What a heavy/light antibody Fv meets on a TfoX/Sxy family protein, one replacement at a time

The surface this binder covers is mostly helical and carries a lot of acid, with a few oily side chains and an occasional basic one in between. The target is a TfoX/Sxy family protein, and the binder is an antibody Fv with one heavy and one light variable domain. Both are numbered sequentially along the chains shown.

Target sequence: MGDLVKLPNIGKKIEEQLEQVGVETPAELAKLGSRKVFERIMTIDETSCINKLYALEGAILGMRWHDLPENEKMALKEYYLSLK

Starting Fv, heavy then light: VH: QVQLQESGPGLVKPSETLSLTCTVSGGSVSEGGYHWGWIRQPPGKGLEWIGSILFSGYTFYNPSLKSRVTISVDTSKNQFSLKMNSMTAADTAVYYCARAQMVLGEEAGGRAQFPIDYWGQGTLVTVSS VL: QSALTQPPSVSGAPGQRVAISCTGSSANIGSGNSVHWYQQLPRTAPKLLIYGNSKRPSGVPDRFSGSQSGTSASLVITGLQPEDEADYFCQSFDYSLMAFVFGTGTKVTVL

This is the structural model for those sequences.
């Protein structure tokens, strides 16, 4: 079955959080997108930081989150700051 | 033992803003793993969730009410609050504050859920001219 | 707005069994989403009765039981007592709506 830990940036803890909020496959993660999935994870882990949002986006795009283009990181950061 | 107590006016004029505060004792609004929420019940009717707030300040709102609701937390007073704009007679209800505890899903495919383990006493808010 | 569907009322004589259904969708009941139940005695706040489909908090008698199948949940009261006369609500969290969703409520009458 699709296995989230096979994606970049996704370790066991993030996989468990994804499953707890109803995201069980890479296809589901990609369909919902990093922003909606990050908001779901916030319902169970209010300590989630911007790096987790970057990790989710990188996982969808198939790259390490450090390698995300700077303009995409800035857009995600702007979104992250708007959630509070 | 955690206790929640609503405070605020019992009468609000149409078009004005409702402001309620929930005071928490025997526990802390700063504890992680909880949603601090507001629920209302029109007389003789069912329960409607208004919204909830996490210790971090992140909020979740009923989509049908979101445009006129603001929930906030004041950790220094151990309180959280509800403001609801543009009140009408349809908003007459008993308003409850509440704490929901995160409960993780136990089996493969299980999802986290948020049973409400403590309820305030409720306060009747009447919207009347 | 979405609500979980419950029958408006059920009744039974003392000692009998009553069951209350709670019907939703795959977004809020089943598919890993558990259901919680509340008892609301007349003129009082609701009280948590069952959580996680079937678990009883301390102090809740074992004549209250819960189950879930498909997109429906059920609360069963056996050995019905006069003090069980109350309103009962189911509830879950819907991740698609990002919302707490309550059932429409069921009044239990003890004959």
């Amino acid at each position: 079955m699709g296995d989230l830990v096979k994606l970049p940036n996704i370790g066991k803890k993030i996989e468990e959080q994804l499953e707890q909020v109803g995201v069980e496959t890479p296809a589901e993660l990609a369909k919902l997108g990093s922003r909606k999935v990050f908001e779901r994870i916030m319902t169970i882990d209010e300590t989630s930081c911007i790096n987790k949002l970057y990790a989710l986006e990188g996982a969808i795009l198939g790259m390490r989150w450090h390698d995300l283009p700077e303009n995409e990181k800035m857009a995600l950061k702007e979104y992250y700051l708007s959630l509070k | 033992q955690v206790q929640l107590q609503e405070s605020g006016p019992g009468l609000v004029k149409p078009s004005e803003t409702l402001s309620l505060t929930c005071t928490v004792s025997g526990g802390s609004v700063s504890e992680g793993g909880y949603h601090w929420g507001w629920i209302r019940q029109p007389p003789g009717k069912g329960l409607e969730w208004i919204g909830s707030i996490l210790f971090s300040g992140y909020t979740f709102y009923n989509p049908s009410l979101k445009s006129r609701v603001t929930i906030s937390v004041d950790t220094s007073k151990n309180q959280f609050s509800l403001k609801m704009n543009s009140m009408t007679a349809a908003d007459t209800a008993v308003y409850y504050c509440a704490r929901a505890q995160m409960v993780l899903g136990e089996e493969a495919g299980g999802r986290a859920q948020f049973p409400i383990d403590y309820w305030g006493q409720g306060t009747l808010v009447t919207v009347s001219s | 707005q979405s609500a979980l569907t419950q029958p408006p009322s059920v009744s039974g004589a003392p000692g009998q069994r009553v069951a209350i259904s709670c019907t939703g969708s795959s977004a809020n009941i089943g598919s890993g989403n558990s259901v919680h139940w509340y008892q609301q005695l007349p003129r009082t706040a609701p009280k948590l009765l069952i959580y996680g489909n079937s678990k009883r908090p301390s102090g809740v008698p074992d004549r209250f039981s819960g189950s879930q199948s498909g997109t429906s949940a059920s609360l069963v009261i056996t050995g019905l007592q006069p003090e069980d006369e109350a309103d009962y609500f189911c509830q879950s969290f819907d991740y698609s709506l990002m919302a707490f969703v309550f059932g429409t409520g069921t009044k239990v009458t003890v004959l």

On the target, the acids include Glu15, Glu16, Glu19, Glu24, Glu39 and Glu46. Among them sit Gln20, Val21, Arg40, Met42, Thr43 and Ile44. In the starting model, heavy CDR-H2 lies over Met42 and Glu46, heavy CDR-H3 runs along Gln20 and Ile44, and light CDR-L3 covers Val21, Glu39 and Arg40. Everything said here about structure or binding is computed, not measured at the bench.

1. The first round makes four heavy-chain replacements: Leu54 to Arg, Met102 to Trp, Ala112 to Thr and Phe114 to Thr. The result underperforms the starting design by a wide margin in silico, so the start remains the current lead. There, Leu54 lies against Glu46, Met102 against Ile44, and Phe114 against Thr43 and Ile44, while Ala112 pairs backbone to backbone with Gln20. The variant has no reliable modelled pose, so its new contacts can't be read or the blame divided.

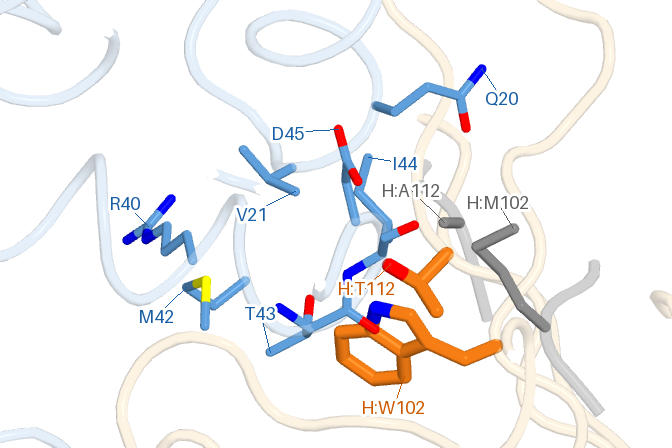
Heavy Met102 to Trp and Ala112 to Thr, laid onto the earlier design's pose, with old side chains gray, new ones orange and target residues, including Gln20, Thr43 and Ile44, blue. Only one of the repeated predictions is pictured each time, with dashes for its possible hydrogen bonds; only those that persist from model to model count as bonds in the text.

2. Next come heavy Phe60 to Tyr, Met102 to Val and Leu104 to Lys. Together they outperform the starting design in silico and become the current lead. Val102 still rests on Ile44. Tyr60 touches Thr43 only lightly, where Phe60 covered Met42 and Thr43, and Lys104 has only a slight contact with Gln20. Heavy Tyr58 gains contact with Glu39, but light Phe93 loses Thr43. On balance these contacts don't explain the gain.

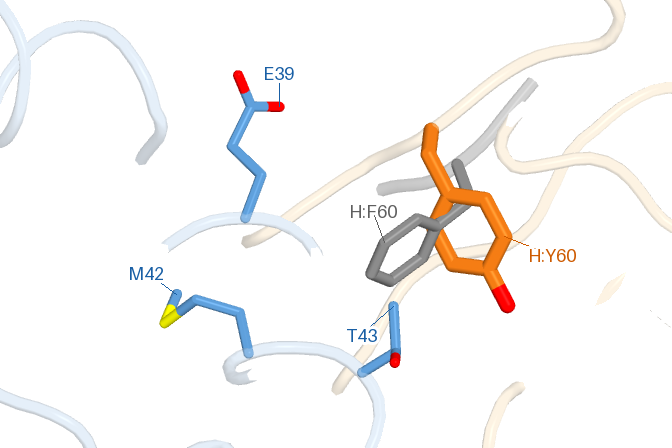
Heavy Phe60 to Tyr, with target residues Glu39, Met42 and Thr43.

3. This round pairs heavy Tyr58 to Arg with heavy Ala108 to Arg. The modelled interface deteriorates badly, and the lead stays put. On paper that is surprising: Arg58 forms a salt bridge with Glu39 and keeps Met42 and Leu83, while Tyr60 gains hydrogen bonds to the backbones of Glu39 and Thr43. Arg108, like Ala108 before it, finds no steady partner. The contacts leave the poor result unexplained.

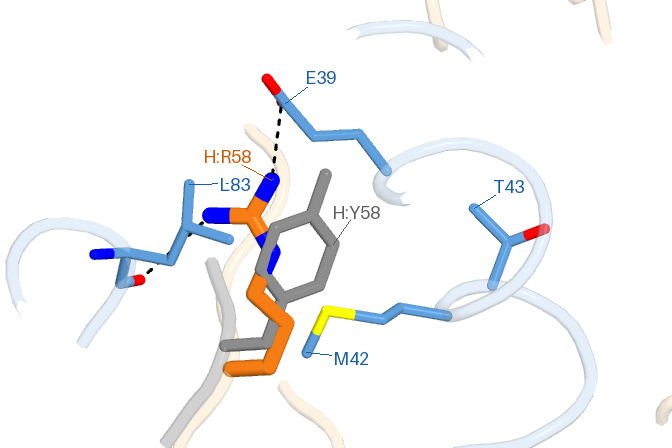
Heavy Tyr58 to Arg, with target residues Glu39, Met42, Thr43 and Leu83.

4. Four replacements arrive at once: heavy Phe55 to Ser, Gly105 to Pro and Ala108 to Arg, plus light Met98 to Leu. The modelled interface improves, and this is now the current lead. Arg108 goes from no steady contact to a salt bridge with Glu19 and contact with Met1; a positive charge plausibly suits this acidic patch. Pro105 lies against Gln20 in place of a backbone hydrogen bond, Ser55 barely reaches Glu46, and light Leu98 keeps Glu39 and Arg40 but not Thr43. No single change can claim the gain.

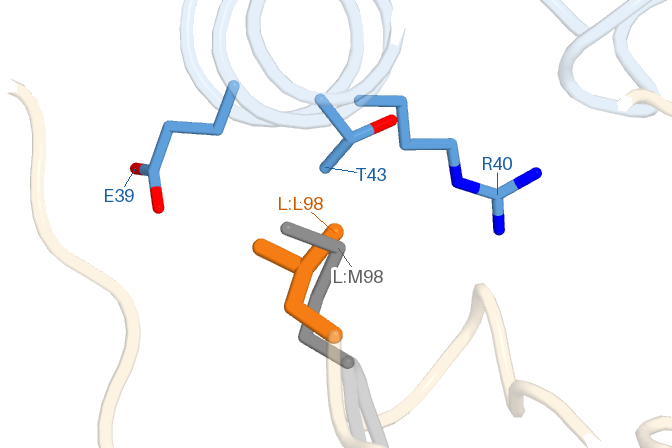
Light Met98 to Leu, with target residues Glu39, Arg40 and Thr43.

5. Here heavy Ser55 goes to Phe, Lys104 to Leu and Arg108 to Ala, and light Leu98 goes to Met. The set underperforms the current lead, which is kept. Phe55 gains Glu46, through packing and a backbone hydrogen bond, and Leu104 reaches Ile44. Light Met98 covers the same Glu39 and Arg40 as Leu98. Ala108, however, loses both Met1 and the salt bridge with Glu19, and that lost charge pairing may be part of the cost.

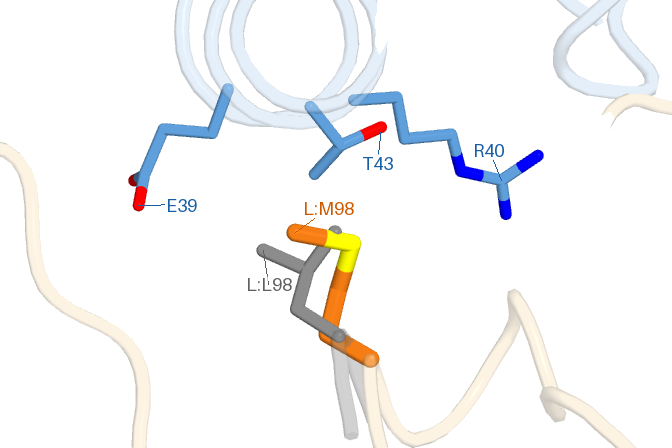
Light Leu98 to Met, with target residues Glu39, Arg40 and Thr43.

6. Bigger side chains feature in this round: heavy Val102 to Tyr, light Tyr95 to Trp and light Ser96 to Tyr, alongside heavy Lys104 to Gly. The design falls far behind the current lead in silico, and none of it is carried forward. Tyr102 keeps Ile44 and adds a hydrogen bond to Gln20, and Trp95 holds the same Val21 and Arg40 contacts as Tyr95. Elsewhere, heavy Arg108 loses its salt bridge with Glu19 and Ala112 loses Ile44. The added bulk may be disturbing its neighbors.

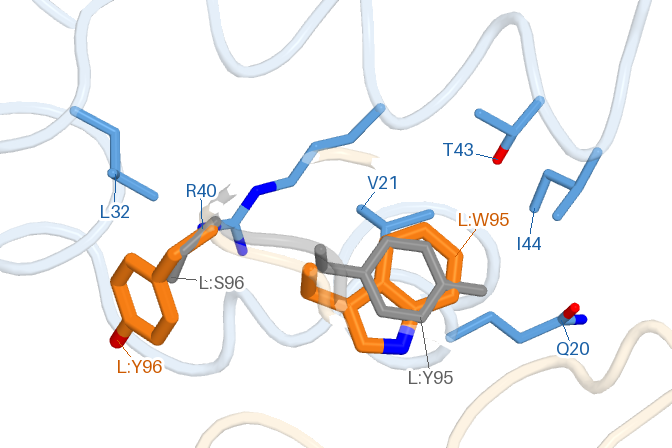
Light Tyr95 to Trp and Ser96 to Tyr, with target residues including Val21, Leu32, Arg40 and Ile44.

7. The replacements are heavy Ser56 to Ile, Lys104 to Thr and Arg111 to Ala, with light Tyr95 to Thr. Again the modelled interface deteriorates sharply, and the lead is unchanged. Ile56 still covers Glu46, and Thr104 picks up Gln20. But Ala111 drops Gly22 and only grazes Gln20, while light Thr95 keeps Arg40 yet loses Val21 and its backbone hydrogen bond to Arg40. Smaller side chains at 111 and 95 probably cover too little surface.

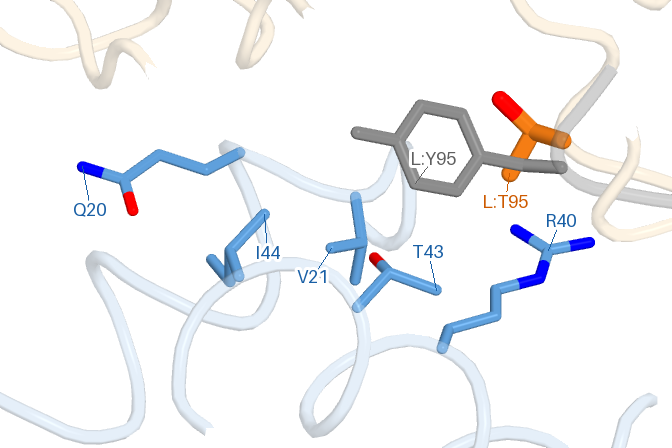
Light Tyr95 to Thr, with target residues including Gln20, Val21, Arg40 and Ile44.

8. All four changes fall in heavy CDR-H3: Val102 to Phe, Pro105 to Lys, Gly109 to Ala and Gly110 to Ala. The variant underperforms by a wide margin, leaving the lead in place. Lys105 looks attractive, with a salt bridge to Glu24 and contact with Glu19 and Gln20, and Phe102 stays on Ile44. Yet Arg108 loses Glu19, and Arg111 ends up near the target's Arg40, where like charges should repel.

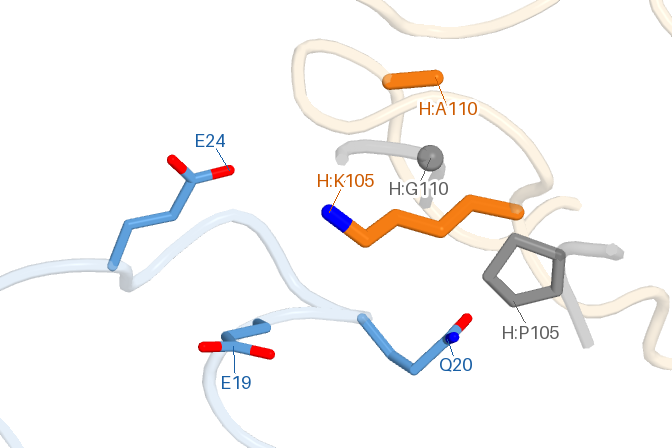
Heavy Pro105 to Lys and Gly110 to Ala, with target residues Glu19, Gln20 and Glu24.

9. This one combines heavy Gly57 to Asn and Val102 to Pro with light Leu98 to Ala. It scores far below the current lead in silico, and the lead stands. Pro102 no longer reaches Ile44, light Ala98 no longer reaches Glu39 or Arg40, and Asn57 loses a slight touch on Lys84. Heavy Gly33 also gives up its backbone hydrogen bond to Glu46. Lost nonpolar contact at 102 and 98 is a reasonable suspect.

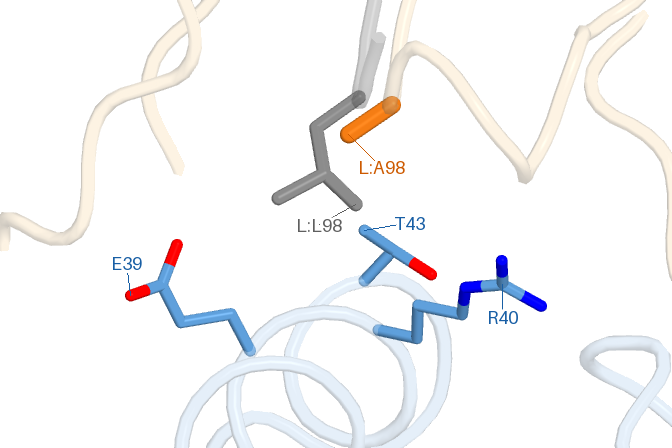
Light Leu98 to Ala, with target residues Glu39, Arg40 and Thr43.

10. Heavy Tyr58 to Glu is tried with light Ser96 to Asn and light Leu98 to Asn. The modelled interface is much worse, so nothing is kept. The whole binder shifts. Tyr58 had covered Met42, Leu83 and Lys84 and hydrogen-bonded to Tyr80 and the Ser48 backbone; Glu58 instead pairs with Arg40 and lies on Lys36. Both light asparagines lack steady contacts, and heavy His35 loses Thr43. The acid probably seeks out basic residues at the expense of the original fit.

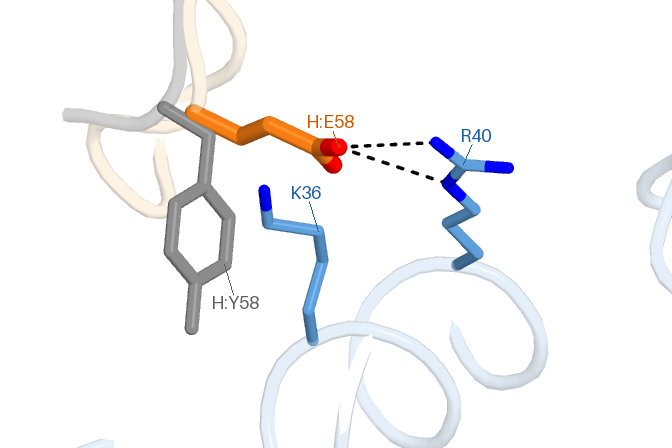
Heavy Tyr58 to Glu, with the old binder laid onto the new pose and target residues Lys36 and Arg40.

11. Two neighbors in heavy CDR-H1 change: Gly32 to Pro and Gly33 to Leu. The pair underperforms heavily, and the current lead survives. Pro32 brushes Glu46 just as Gly32 did. Leu33 loses the backbone hydrogen bond to Glu46 and makes only slight contact with Ile44 and Glu46. Light Phe93 also loses Thr43. A bulky side chain may simply not suit position 33.

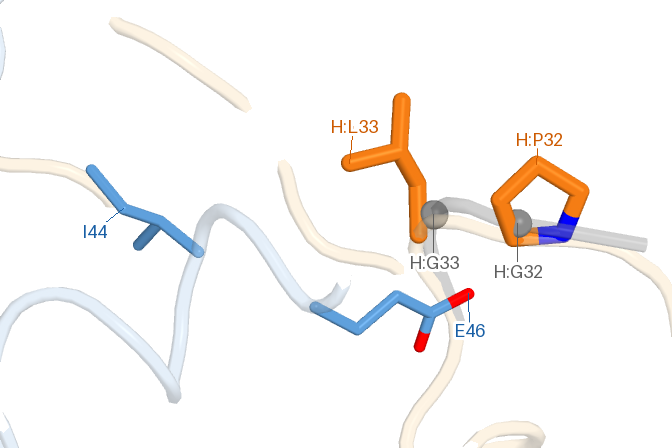
Heavy Gly32 to Pro and Gly33 to Leu, with target residues Ile44 and Glu46.

12. The replacements are heavy Gly33 to Tyr, Leu54 to Val and Arg111 to Val, and light Phe93 to Tyr. In silico the design drops far below the lead, which is retained. Before the change, Gly33 and Leu54 engage Glu46, Arg111 covers Gln20 and Gly22, and light Phe93 sits on Thr43. As in the first round, the model offers no trustworthy pose, so the cause can't be located.

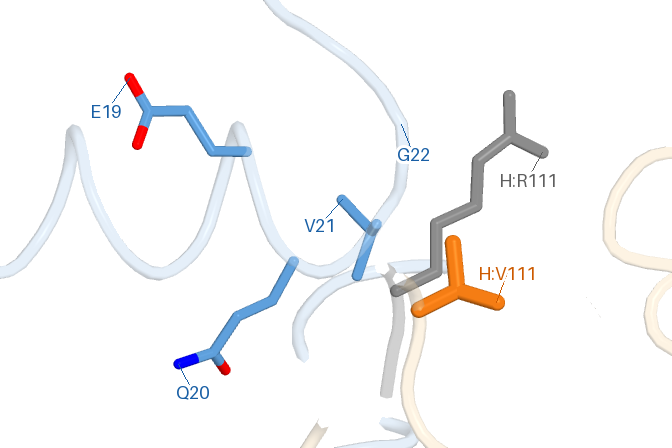
Heavy Arg111 to Val, with target residues Glu19, Gln20, Val21 and Gly22.

13. Heavy Ser55 to Phe and Tyr58 to Arg are made together. They underperform by a large margin, and the lead holds. Phe55 again gains Glu46, but Ser56 loses it. Arg58 keeps Met42 and Lys84 while giving up Leu83 and the hydrogen bonds to Tyr80 and the Ser48 backbone. Those lost contacts may matter, though the pair isn't separated.

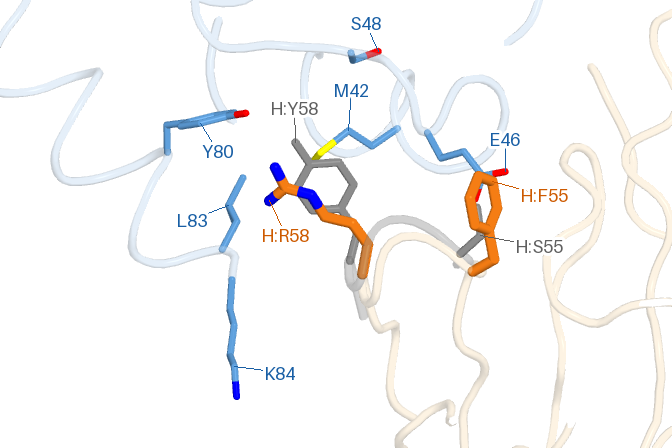
Heavy Ser55 to Phe and Tyr58 to Arg, with target residues including Met42, Glu46, Tyr80 and Leu83.

14. Heavy Tyr58 to Arg is now joined by heavy Phe114 to Ile. The combination outperforms the current lead and replaces it. Arg58 rests on Met42 and Leu83 and hydrogen-bonds to the Leu83 backbone, in exchange for Tyr58's bonds to Tyr80 and Ser48. Ile114 touches Thr43 and Ile44 only lightly. Nearby, heavy Gly109 gains a backbone hydrogen bond to Glu19, light Tyr95 reaches Ile44, and light Ser96 bonds to Arg40. These gains fit the result, but neither replacement can be credited alone.

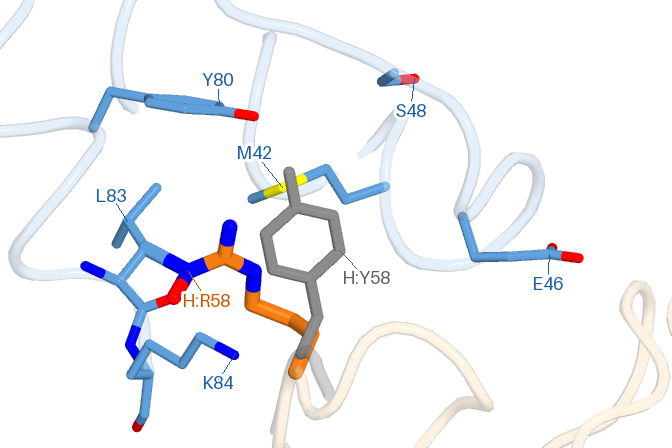
Heavy Tyr58 to Arg, with target residues including Met42, Ser48, Tyr80, Leu83 and Lys84.

15. Heavy His35 to Gln and Ala112 to Asn are combined with light Ser96 to Asp. The modelled interface deteriorates severely, and the lead doesn't change. Asp96 turns a hydrogen bond with Arg40 into a salt bridge, and Asn112 keeps its backbone pairing with Gln20. But Gln35 loses the hydrogen bond to the Thr43 backbone, and heavy Arg111 loses its salt bridge with Glu24. One new charge pair evidently doesn't offset the rest.

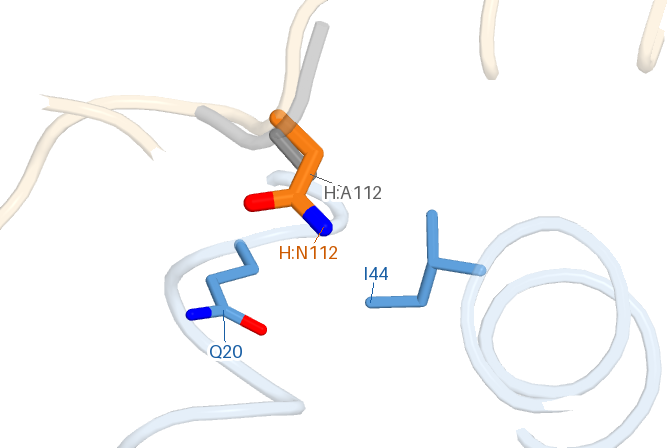
Heavy Ala112 to Asn, with target residues Gln20 and Ile44.

16. Last, heavy Ser56 goes to Gln and light Tyr95 to Leu. The design underperforms the current lead, though not drastically, and is set aside. Gln56 still covers Glu46, and Ser55 gains a hydrogen bond there. Light Leu95 keeps Arg40 but loses Val21, Ile44 and the backbone hydrogen bond to Arg40, while Ser96 loses its own bond to Arg40. Leucine lacks tyrosine's aromatic ring, which may leave this patch less well covered.

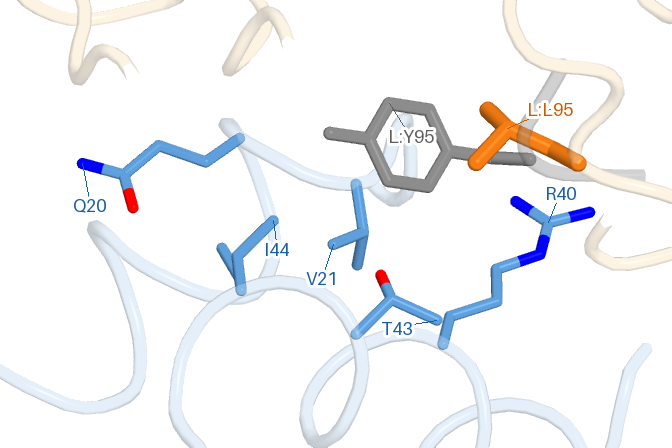
Light Tyr95 to Leu, with target residues including Val21, Arg40, Thr43 and Ile44.

The best design overall is therefore the lead from round 14, which is predicted to be far better than the start.

Final Fv, heavy then light: VH: QVQLQESGPGLVKPSETLSLTCTVSGGSVSEGGYHWGWIRQPPGKGLEWIGSILSSGRTYYNPSLKSRVTISVDTSKNQFSLKMNSMTAADTAVYYCARAQVVKPEERGGRAQIPIDYWGQGTLVTVSS VL: QSALTQPPSVSGAPGQRVAISCTGSSANIGSGNSVHWYQQLPRTAPKLLIYGNSKRPSGVPDRFSGSQSGTSASLVITGLQPEDEADYFCQSFDYSLLAFVFGTGTKVTVL

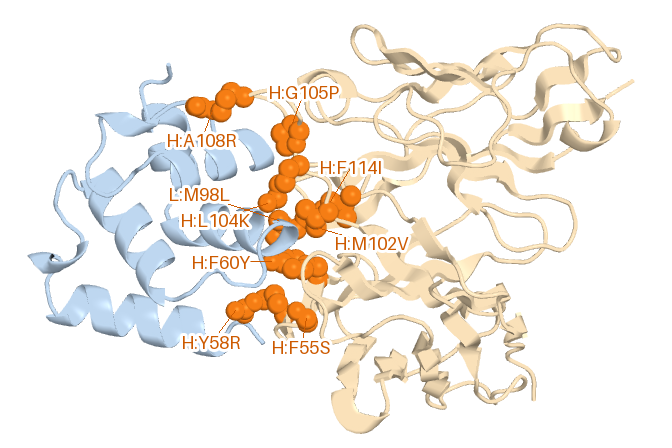
The whole final complex, with the target pale blue, the binder pale orange and the side chains that differ from the start shown as orange spheres.

What does this target want from a binder? The predictions favor positive charge facing the acidic patch: in the final model, heavy Arg108 pairs with Glu15 and Glu19, and heavy Arg111 with Glu24. Position matters, though, since Arg108 finds no partner in round 3, and Lys105 gains a salt bridge in a design that fares far worse.

Around Ile44, heavy 102 seems to prefer a compact nonpolar side chain such as Val; Trp, Tyr, Phe and Pro all appear only in losing sets. Light 95 looks best as Tyr, since Trp, Thr and Leu each come with a loss. Light 98 wants Leu or Met over Glu39 and Arg40, as Ala and Asn lose that contact. In heavy CDR-H1, keep Gly33 for its backbone bond to Glu46 and His35 for its bond to the Thr43 backbone.

Heavy 58 is less settled: Arg features in two poor designs and in the best one, so its neighbors seem to matter, while Glu comes with a shifted pose. Avoid bulk at heavy 33, small side chains at heavy 111, and acid at heavy 58 or light 96. Most of these replacements were made in groups, so treat each lesson as a lead to test singly.